# A minibinder against a YceI-like protein

The binder covers a stretch of β-sheet on a lipid/polyisoprenoid-binding YceI-like domain-containing protein from Actinomycetes. On this surface, small alanine and threonine side chains lie among acidic and basic ones. The binder is a helical protein of 63 residues.

Target sequence: MGTTAAVAPGLTAGTWNIDPSHSEVTFAIRHLMTKVRGSFTEFSGAFQIADELADSTATVEIQMASIDTRNADRDKHVRTADVLDVDNHPTMTFVSTGVRSEGGDHYLDGDLTIRGVSRPVSLAVEFNGVGDDPWGGFRAGFTATAEINRKDWGIEFNVPLGGDKALLGDKVAIQLEIQAVRA

Starting binder: QIFNDDEDLDDFHEDLALNSGQPPTRRARRLFRRLRRRYDAGEFSSSQARRFRRLRRAFERRQ

Structure prediction before any mutation:
């Protein structure tokens, strides 16, 4: 594992705070023969960047009531105890457990907690560079992706359609576009 | 092409993830061909090229 400077030029050691207004937390799930995309619009988090990339950490907290699939009736149902149970589990959290480099690929491993259940996940992370912003800050950009199975968190809501078919898929595609500001 | 090259990579990731465990869909095959042409033409940044190579490996495992 190389130094952070060698792997991500300009990503200096210290705290970098996620800017939720210039970041997106998105997901997709199969619905019948097509897909539903959604996002969570309220979240916060930070990276602690170390001189050695492998010692760096990240934490994220997402407000579950902020789910937005662009359909108010669906969003209302998803917030209920049938699905995400946001009244009893208002946040989803990610707490990193390690950074791995394998060839030119980088992974941020961590514990993802949804609806009170924690499971390990790995995010494939791309560093998109750094730069000054027009507000006097210094920013870093990242794209992160993952695939999860919602049943690993006990989120099993579905509508049977006969045979082995059901309304919703089990797999969830996760896509993050993140800007973070150096503290 | 004006664009949003990330959007094609994003769509390819989504299709592969949502249909994991199955042979590639017809849409995944079309996305792969378009992305491969752009990759071979040198049109990706280094981070986009790494994303494509990772997705190509996932795609090829399912062929």
């Amino acid at each position: 594992m190389g130094t952070t400077a060698a792997v991500a030029p300009g990503l200096t050691a210290g705290t970098w705070n996620i800017d939720p207004s210039h970041s997106e937390v998105t997901f997709a799930i199969r619905h019948l023969m097509t897909k539903v995309r959604g996002s969570f619009t309220e979240f916060s988090g930070a990276f602690q960047i170390a001189d050695e990339l492998a010692d760096s950490t990240a934490t994220v907290e997402i407000q579950m009531a902020s789910i937005d699939t662009r359909n108010a009736d669906r969003d209302k149902h998803v917030r209920t105890a049938d699905v995400l149970d946001v009244d009893n589990h208002p946040t989803m959290t990610f707490v990193s457990t390690g950074v791995r480099s394998e060839g030119g690929d980088h992974y941020l491993d961590g514990d993802l907690t949804i609806r009170g259940v924690s499971r390990p996940v790995s995010l494939a992370v791309e560093f998109n560079g750094v730069g000054d912003d027009p507000w006097g800050g210094f920013r870093a950009g990242f794209t992160a992706t993952a695939e999860i199975n919602r049943k690993d968190w006990g989120i099993e809501f579905n509508v049977p359609l006969g045979g082995d078919k059901a309304l919703l898929g089990d797999k969830v595609a996760i896509q993050l576009e993140i800007q973070a500001v150096r503290a | 092409q004006i664009f949003n090259d990330d959007e094609d990579l994003d769509d390819f990731h989504e299709d592969l993830a949502l249909n994991s465990g199955q042979p590639p869909t017809r849409r995944a095959r079309r996305l792969f061909r378009r992305l491969r042409r752009r990759y071979d033409a040198g049109e990706f940044s280094s981070s986009q090229a790494r994303r494509f190579r990772r997705l190509r490996r996932a795609f090829e495992r399912r062929q």

All structures and outcomes here are computed predictions, and none has been checked by experiment. Each round makes one mutation in the reference, the best design so far, and is compared with it. Mutated positions always belong to the binder.

## Helices 1 and 3 on the sheet

Round 1. What does H to M at position 13, in helix 1, do?

Result: Predicted affinity is about the same, and the reference stays. Histidine rests on target T145 and hydrogen-bonds to the backbone of target A146. Methionine gives up that bond but lies against target T145, A146, A173 and Q175, so broader packing may compensate.

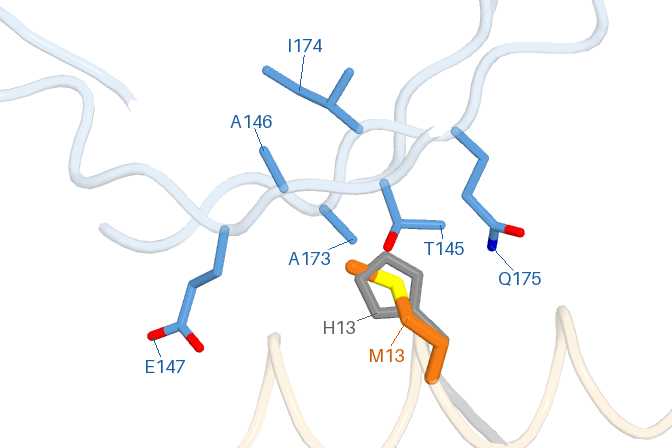
H to M at position 13, with the old side chain gray, the new one orange, and target T145, A146, E147, A173, I174 and Q175 blue. Here and below, any dashes link polar atoms that lie close in one sampled model; some don't hold up in repeat predictions, and the text doesn't count them.

Round 2. How does R to L at position 54, in helix 3, fare?

Result: Predicted affinity decreases sharply. Arginine forms salt bridges with target D105 and E126 and touches target A124. The leucine variant cannot be placed reliably, but losing a positive charge beside two acids is a likely cause.

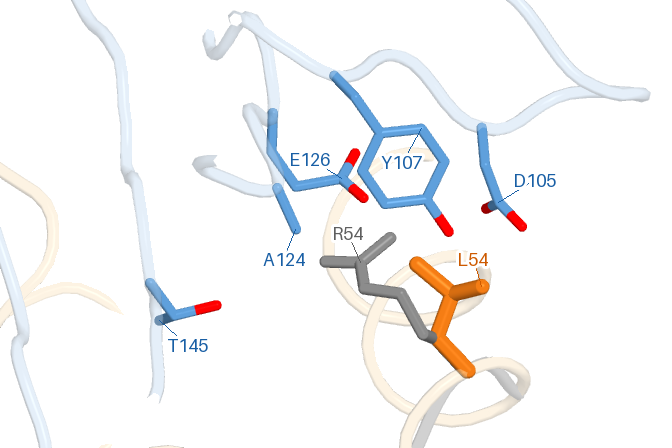
R to L at position 54, overlaid on the reference pose, with target D105, A124 and E126.

## The basic patch

Round 3. What follows from D to E at position 11, in helix 1?

Result: Predicted affinity hardly moves, so aspartate stays. It pairs with target R37, while the longer glutamate reaches both target K35 and R37. The extra salt bridge brings no evident benefit.

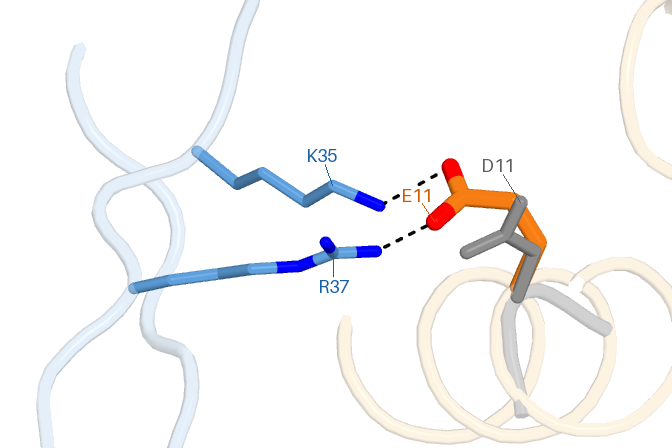
D to E at position 11, with target K35 and R37.

Round 4. And D to W at position 11?

Result: This mutation is predicted to weaken binding. Tryptophan cannot form the salt bridge to target R37, and the variant's pose is uncertain. Since both acids are tolerated, this basic patch probably prefers a negative charge to a bulky ring.

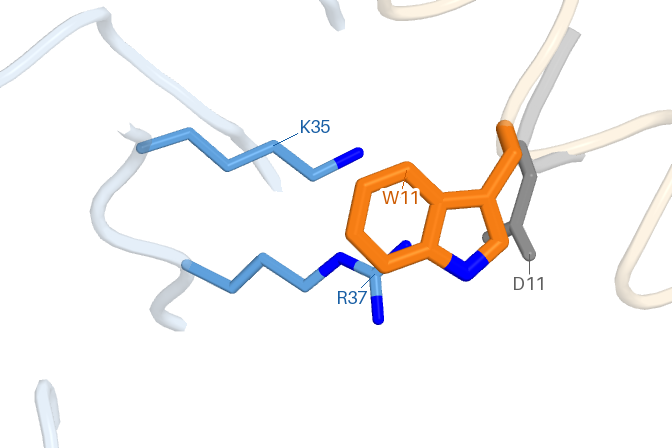
D to W at position 11, with target K35 and R37.

## Helix 2 and the middle of the sheet

Round 5. What is the effect of A to R at position 41, in helix 2?

Result: Predicted affinity is essentially unchanged, and alanine stays. Neither side chain keeps a lasting contact with the target.

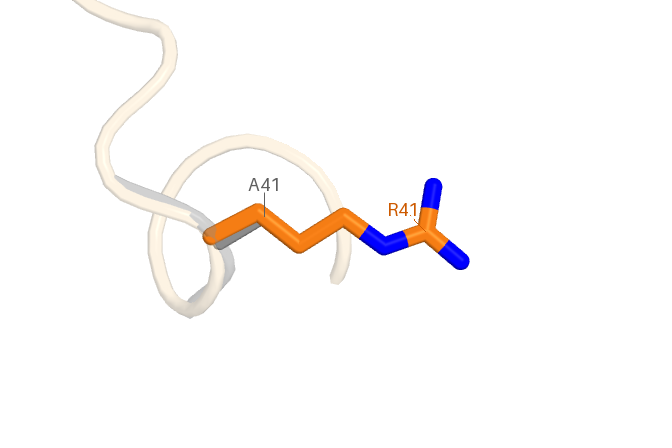
A to R at position 41, with no target residue close enough to draw.

Round 6. What happens with D to N at position 10, in helix 1?

Result: Predicted affinity increases, and this variant becomes the reference. Both side chains touch and hydrogen-bond to target Q175, but aspartate also puts a negative charge near target E177. The neutral amide probably relieves that repulsion. The gain comes even though binder D5 now approaches the like-charged target E24 and binder R54 loses its bridge to target D105.

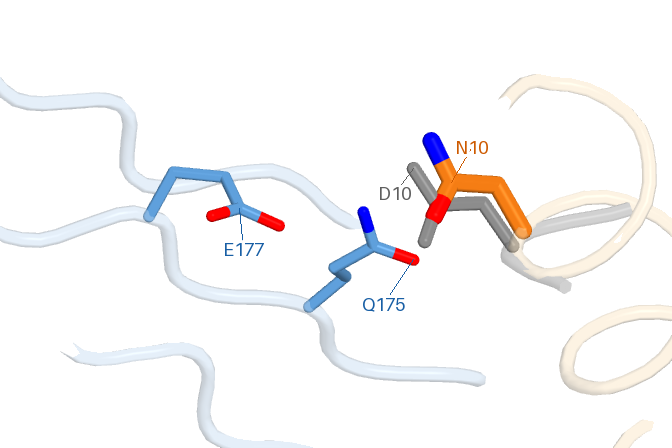
D to N at position 10, with target Q175 and E177.

Round 7. How does H to I at position 13 compare?

Result: Predicted affinity is much lower. In this reference, histidine touches target T145 and hydrogen-bonds to the backbone of target I174. Isoleucine keeps only the T145 contact, apparently losing the bond without the wider packing that methionine offers.

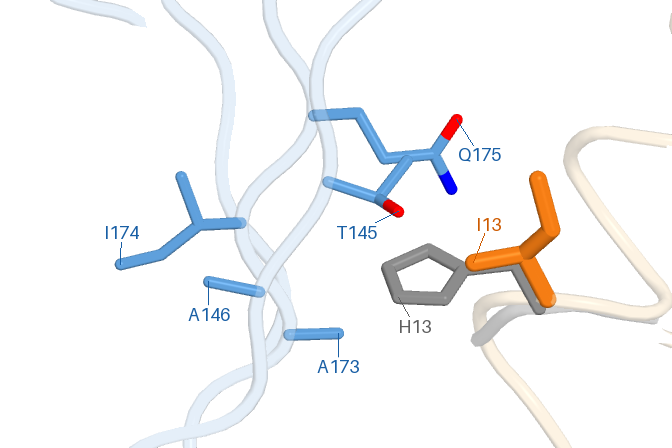
H to I at position 13, with target T145, I174 and Q175.

Round 8. What about A to K at position 17, in helix 1?

Result: It is expected to hurt binding badly. Alanine sits against target E147 and A173, and no dependable pose emerges for lysine. Although a pairing with target E147 looks plausible, the long charged chain may simply lack room.

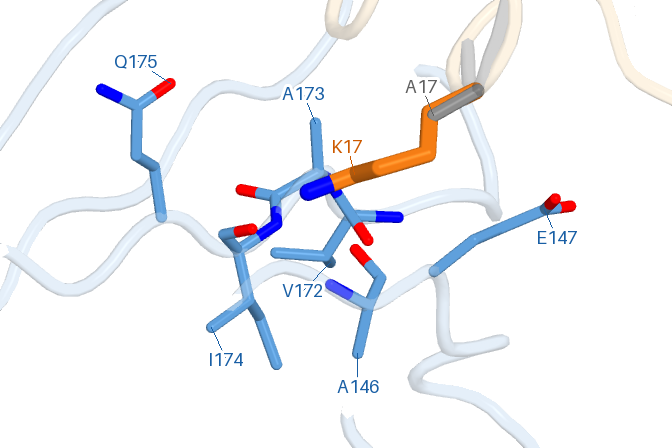
A to K at position 17, overlaid on the reference pose, with target E147 and A173.

## A binder loop and the basic patch

Round 9. What does F to L at position 44, in the loop before helix 3, do?

Result: The mutation is predicted to strengthen binding and is carried forward. Neither residue steadily touches the target, so direct contacts do not explain the gain. Elsewhere, binder N10 and H13 gain hydrogen bonds to target Q175, and H13 meets target A173. The binder's N-terminus loses its contacts with target V130 and N128, along with the repulsion from target E24. The binder may be seated a little differently.

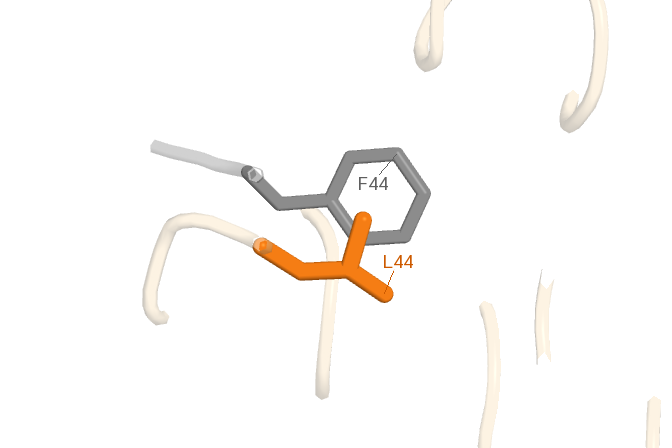
F to L at position 44, with no target residue close enough to draw.

Round 10. How does E to A at position 14, in helix 1, fare?

Result: Predicted affinity holds level, and glutamate stays. It touches target A28 and forms salt bridges with target K35 and R37, whereas alanine only leans on K35. These bridges seem dispensable, perhaps because their attraction barely repays the cost of shedding water.

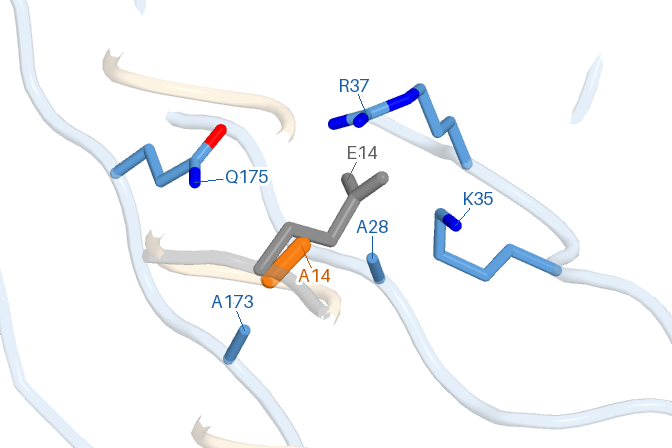
E to A at position 14, with target A28, K35 and R37.

## The acidic patch and the neighboring strands

Round 11. What follows from S to E at position 47, in helix 3?

Result: Predicted affinity decreases. Serine hydrogen-bonds to target E126, while glutamate only grazes target E126, F127 and N128. The mutation likely trades a useful bond for an unwelcome negative charge.

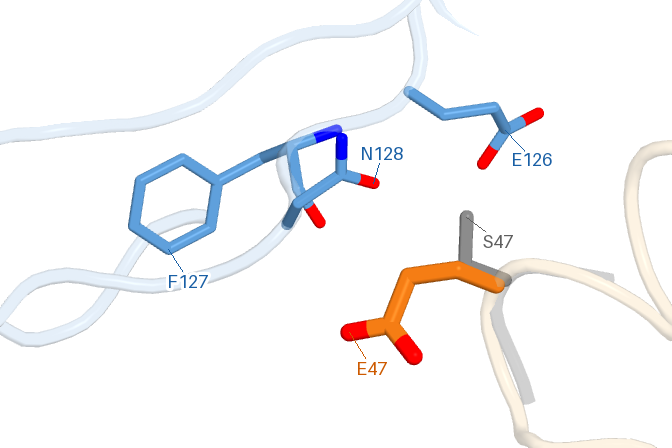
S to E at position 47, with target E126, F127 and N128.

Round 12. What happens with R to N at position 54?

Result: Predicted affinity is lower. Here arginine bridges target D105 and E126 and lies against target Y107 and A124. Asparagine offers just a hydrogen bond to Y107. Together with the leucine variant, this suggests that the position needs reach and positive charge.

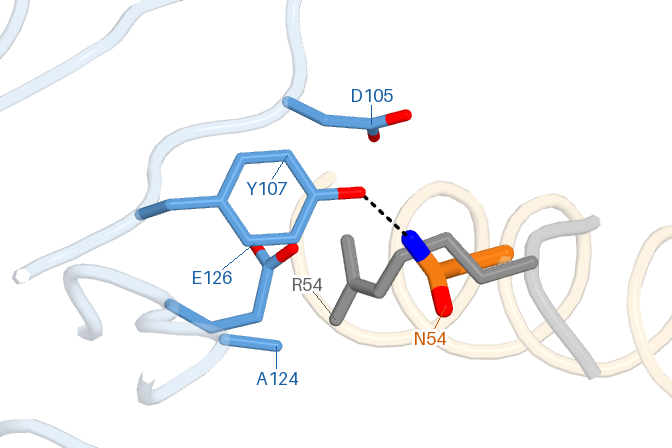
R to N at position 54, with target D105, Y107, A124 and E126.

Round 13. What does H to M at position 13 do in the current reference?

Result: It is predicted to weaken binding greatly, unlike in round 1. Methionine touches the same target residues as before, but the histidine it replaces now hydrogen-bonds to target E147 and Q175 and rests on target T145, E147 and A173. With binder N10 and L44 present, histidine appears better engaged and thus costlier to replace.

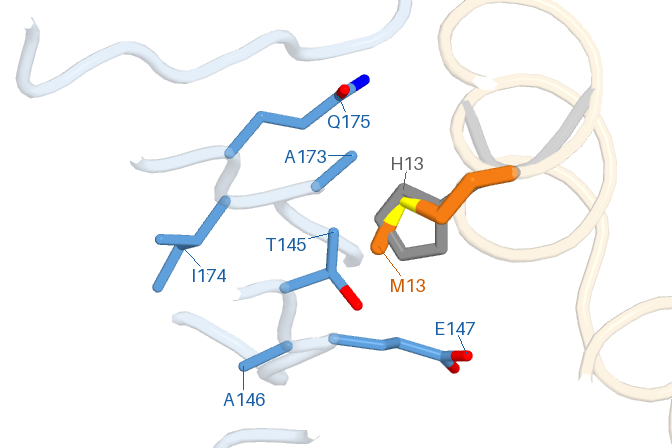
H to M at position 13, with target T145, E147, A173 and Q175.

Round 14. How does R to N at position 51, in helix 3, compare?

Result: Predicted affinity decreases steeply. Arginine lies against target E126, which asparagine scarcely reaches. Even without a salt bridge, its charge may favor this acidic area. Binder N10 and H13 also lose hydrogen bonds to target Q175, so the effect may extend to helix 1.

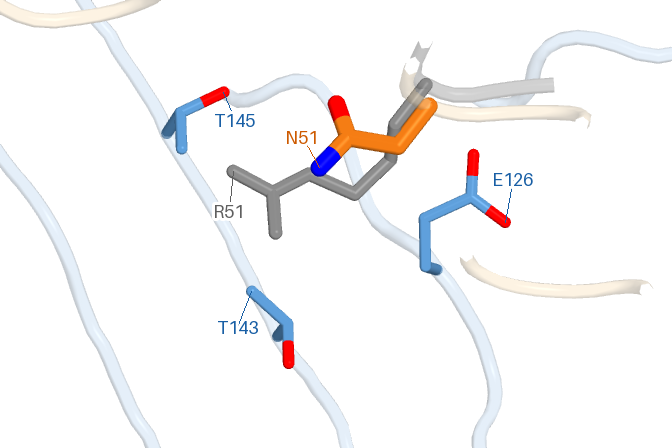
R to N at position 51, with target E126, T143 and T145.

Round 15. What is the effect of A to V at position 17?

Result: Predicted affinity is higher, and the variant becomes the reference. Valine meets target E147 and A173, just as alanine does. Its compact, nonpolar branches probably fill the space better without the length or charge of lysine.

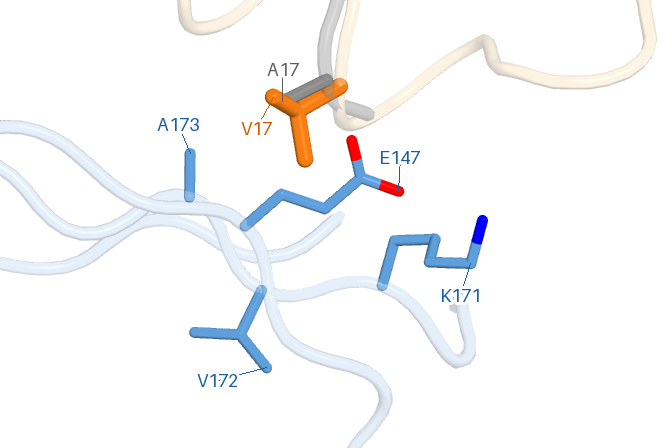
A to V at position 17, with target E147, K171, V172 and A173.

## The whole interface

The best design combines D to N at position 10, A to V at position 17 and F to L at position 44. Its predicted affinity is far higher than that of the starting binder, and its interface is modelled with confidence.

Final binder: QIFNDDEDLNDFHEDLVLNSGQPPTRRARRLFRRLRRRYDAGELSSSQARRFRRLRRAFERRQ

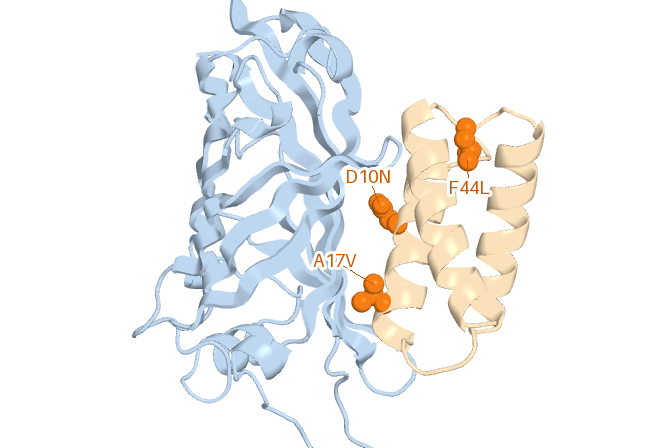
The final complex, with the target pale blue, the binder pale orange and the side chains that differ from the start as orange spheres.

On binder helix 1, the predictions favor a neutral amide at position 10 beside target Q175, an acid at 11 facing target R37, a hydrogen-bonding histidine at 13, and a compact hydrophobic residue such as valine at 17. Position 14 tolerates alanine. Away from the interface, leucine is preferred to phenylalanine at 44.

On helix 3, they favor serine at 47 and arginines at 51 and 54, facing the acidic patch around target D105 and E126. They argue against acids at 10 or 47, tryptophan at 11, hydrophobic replacements at 13, lysine at 17, and shorter, uncharged side chains at 51 or 54.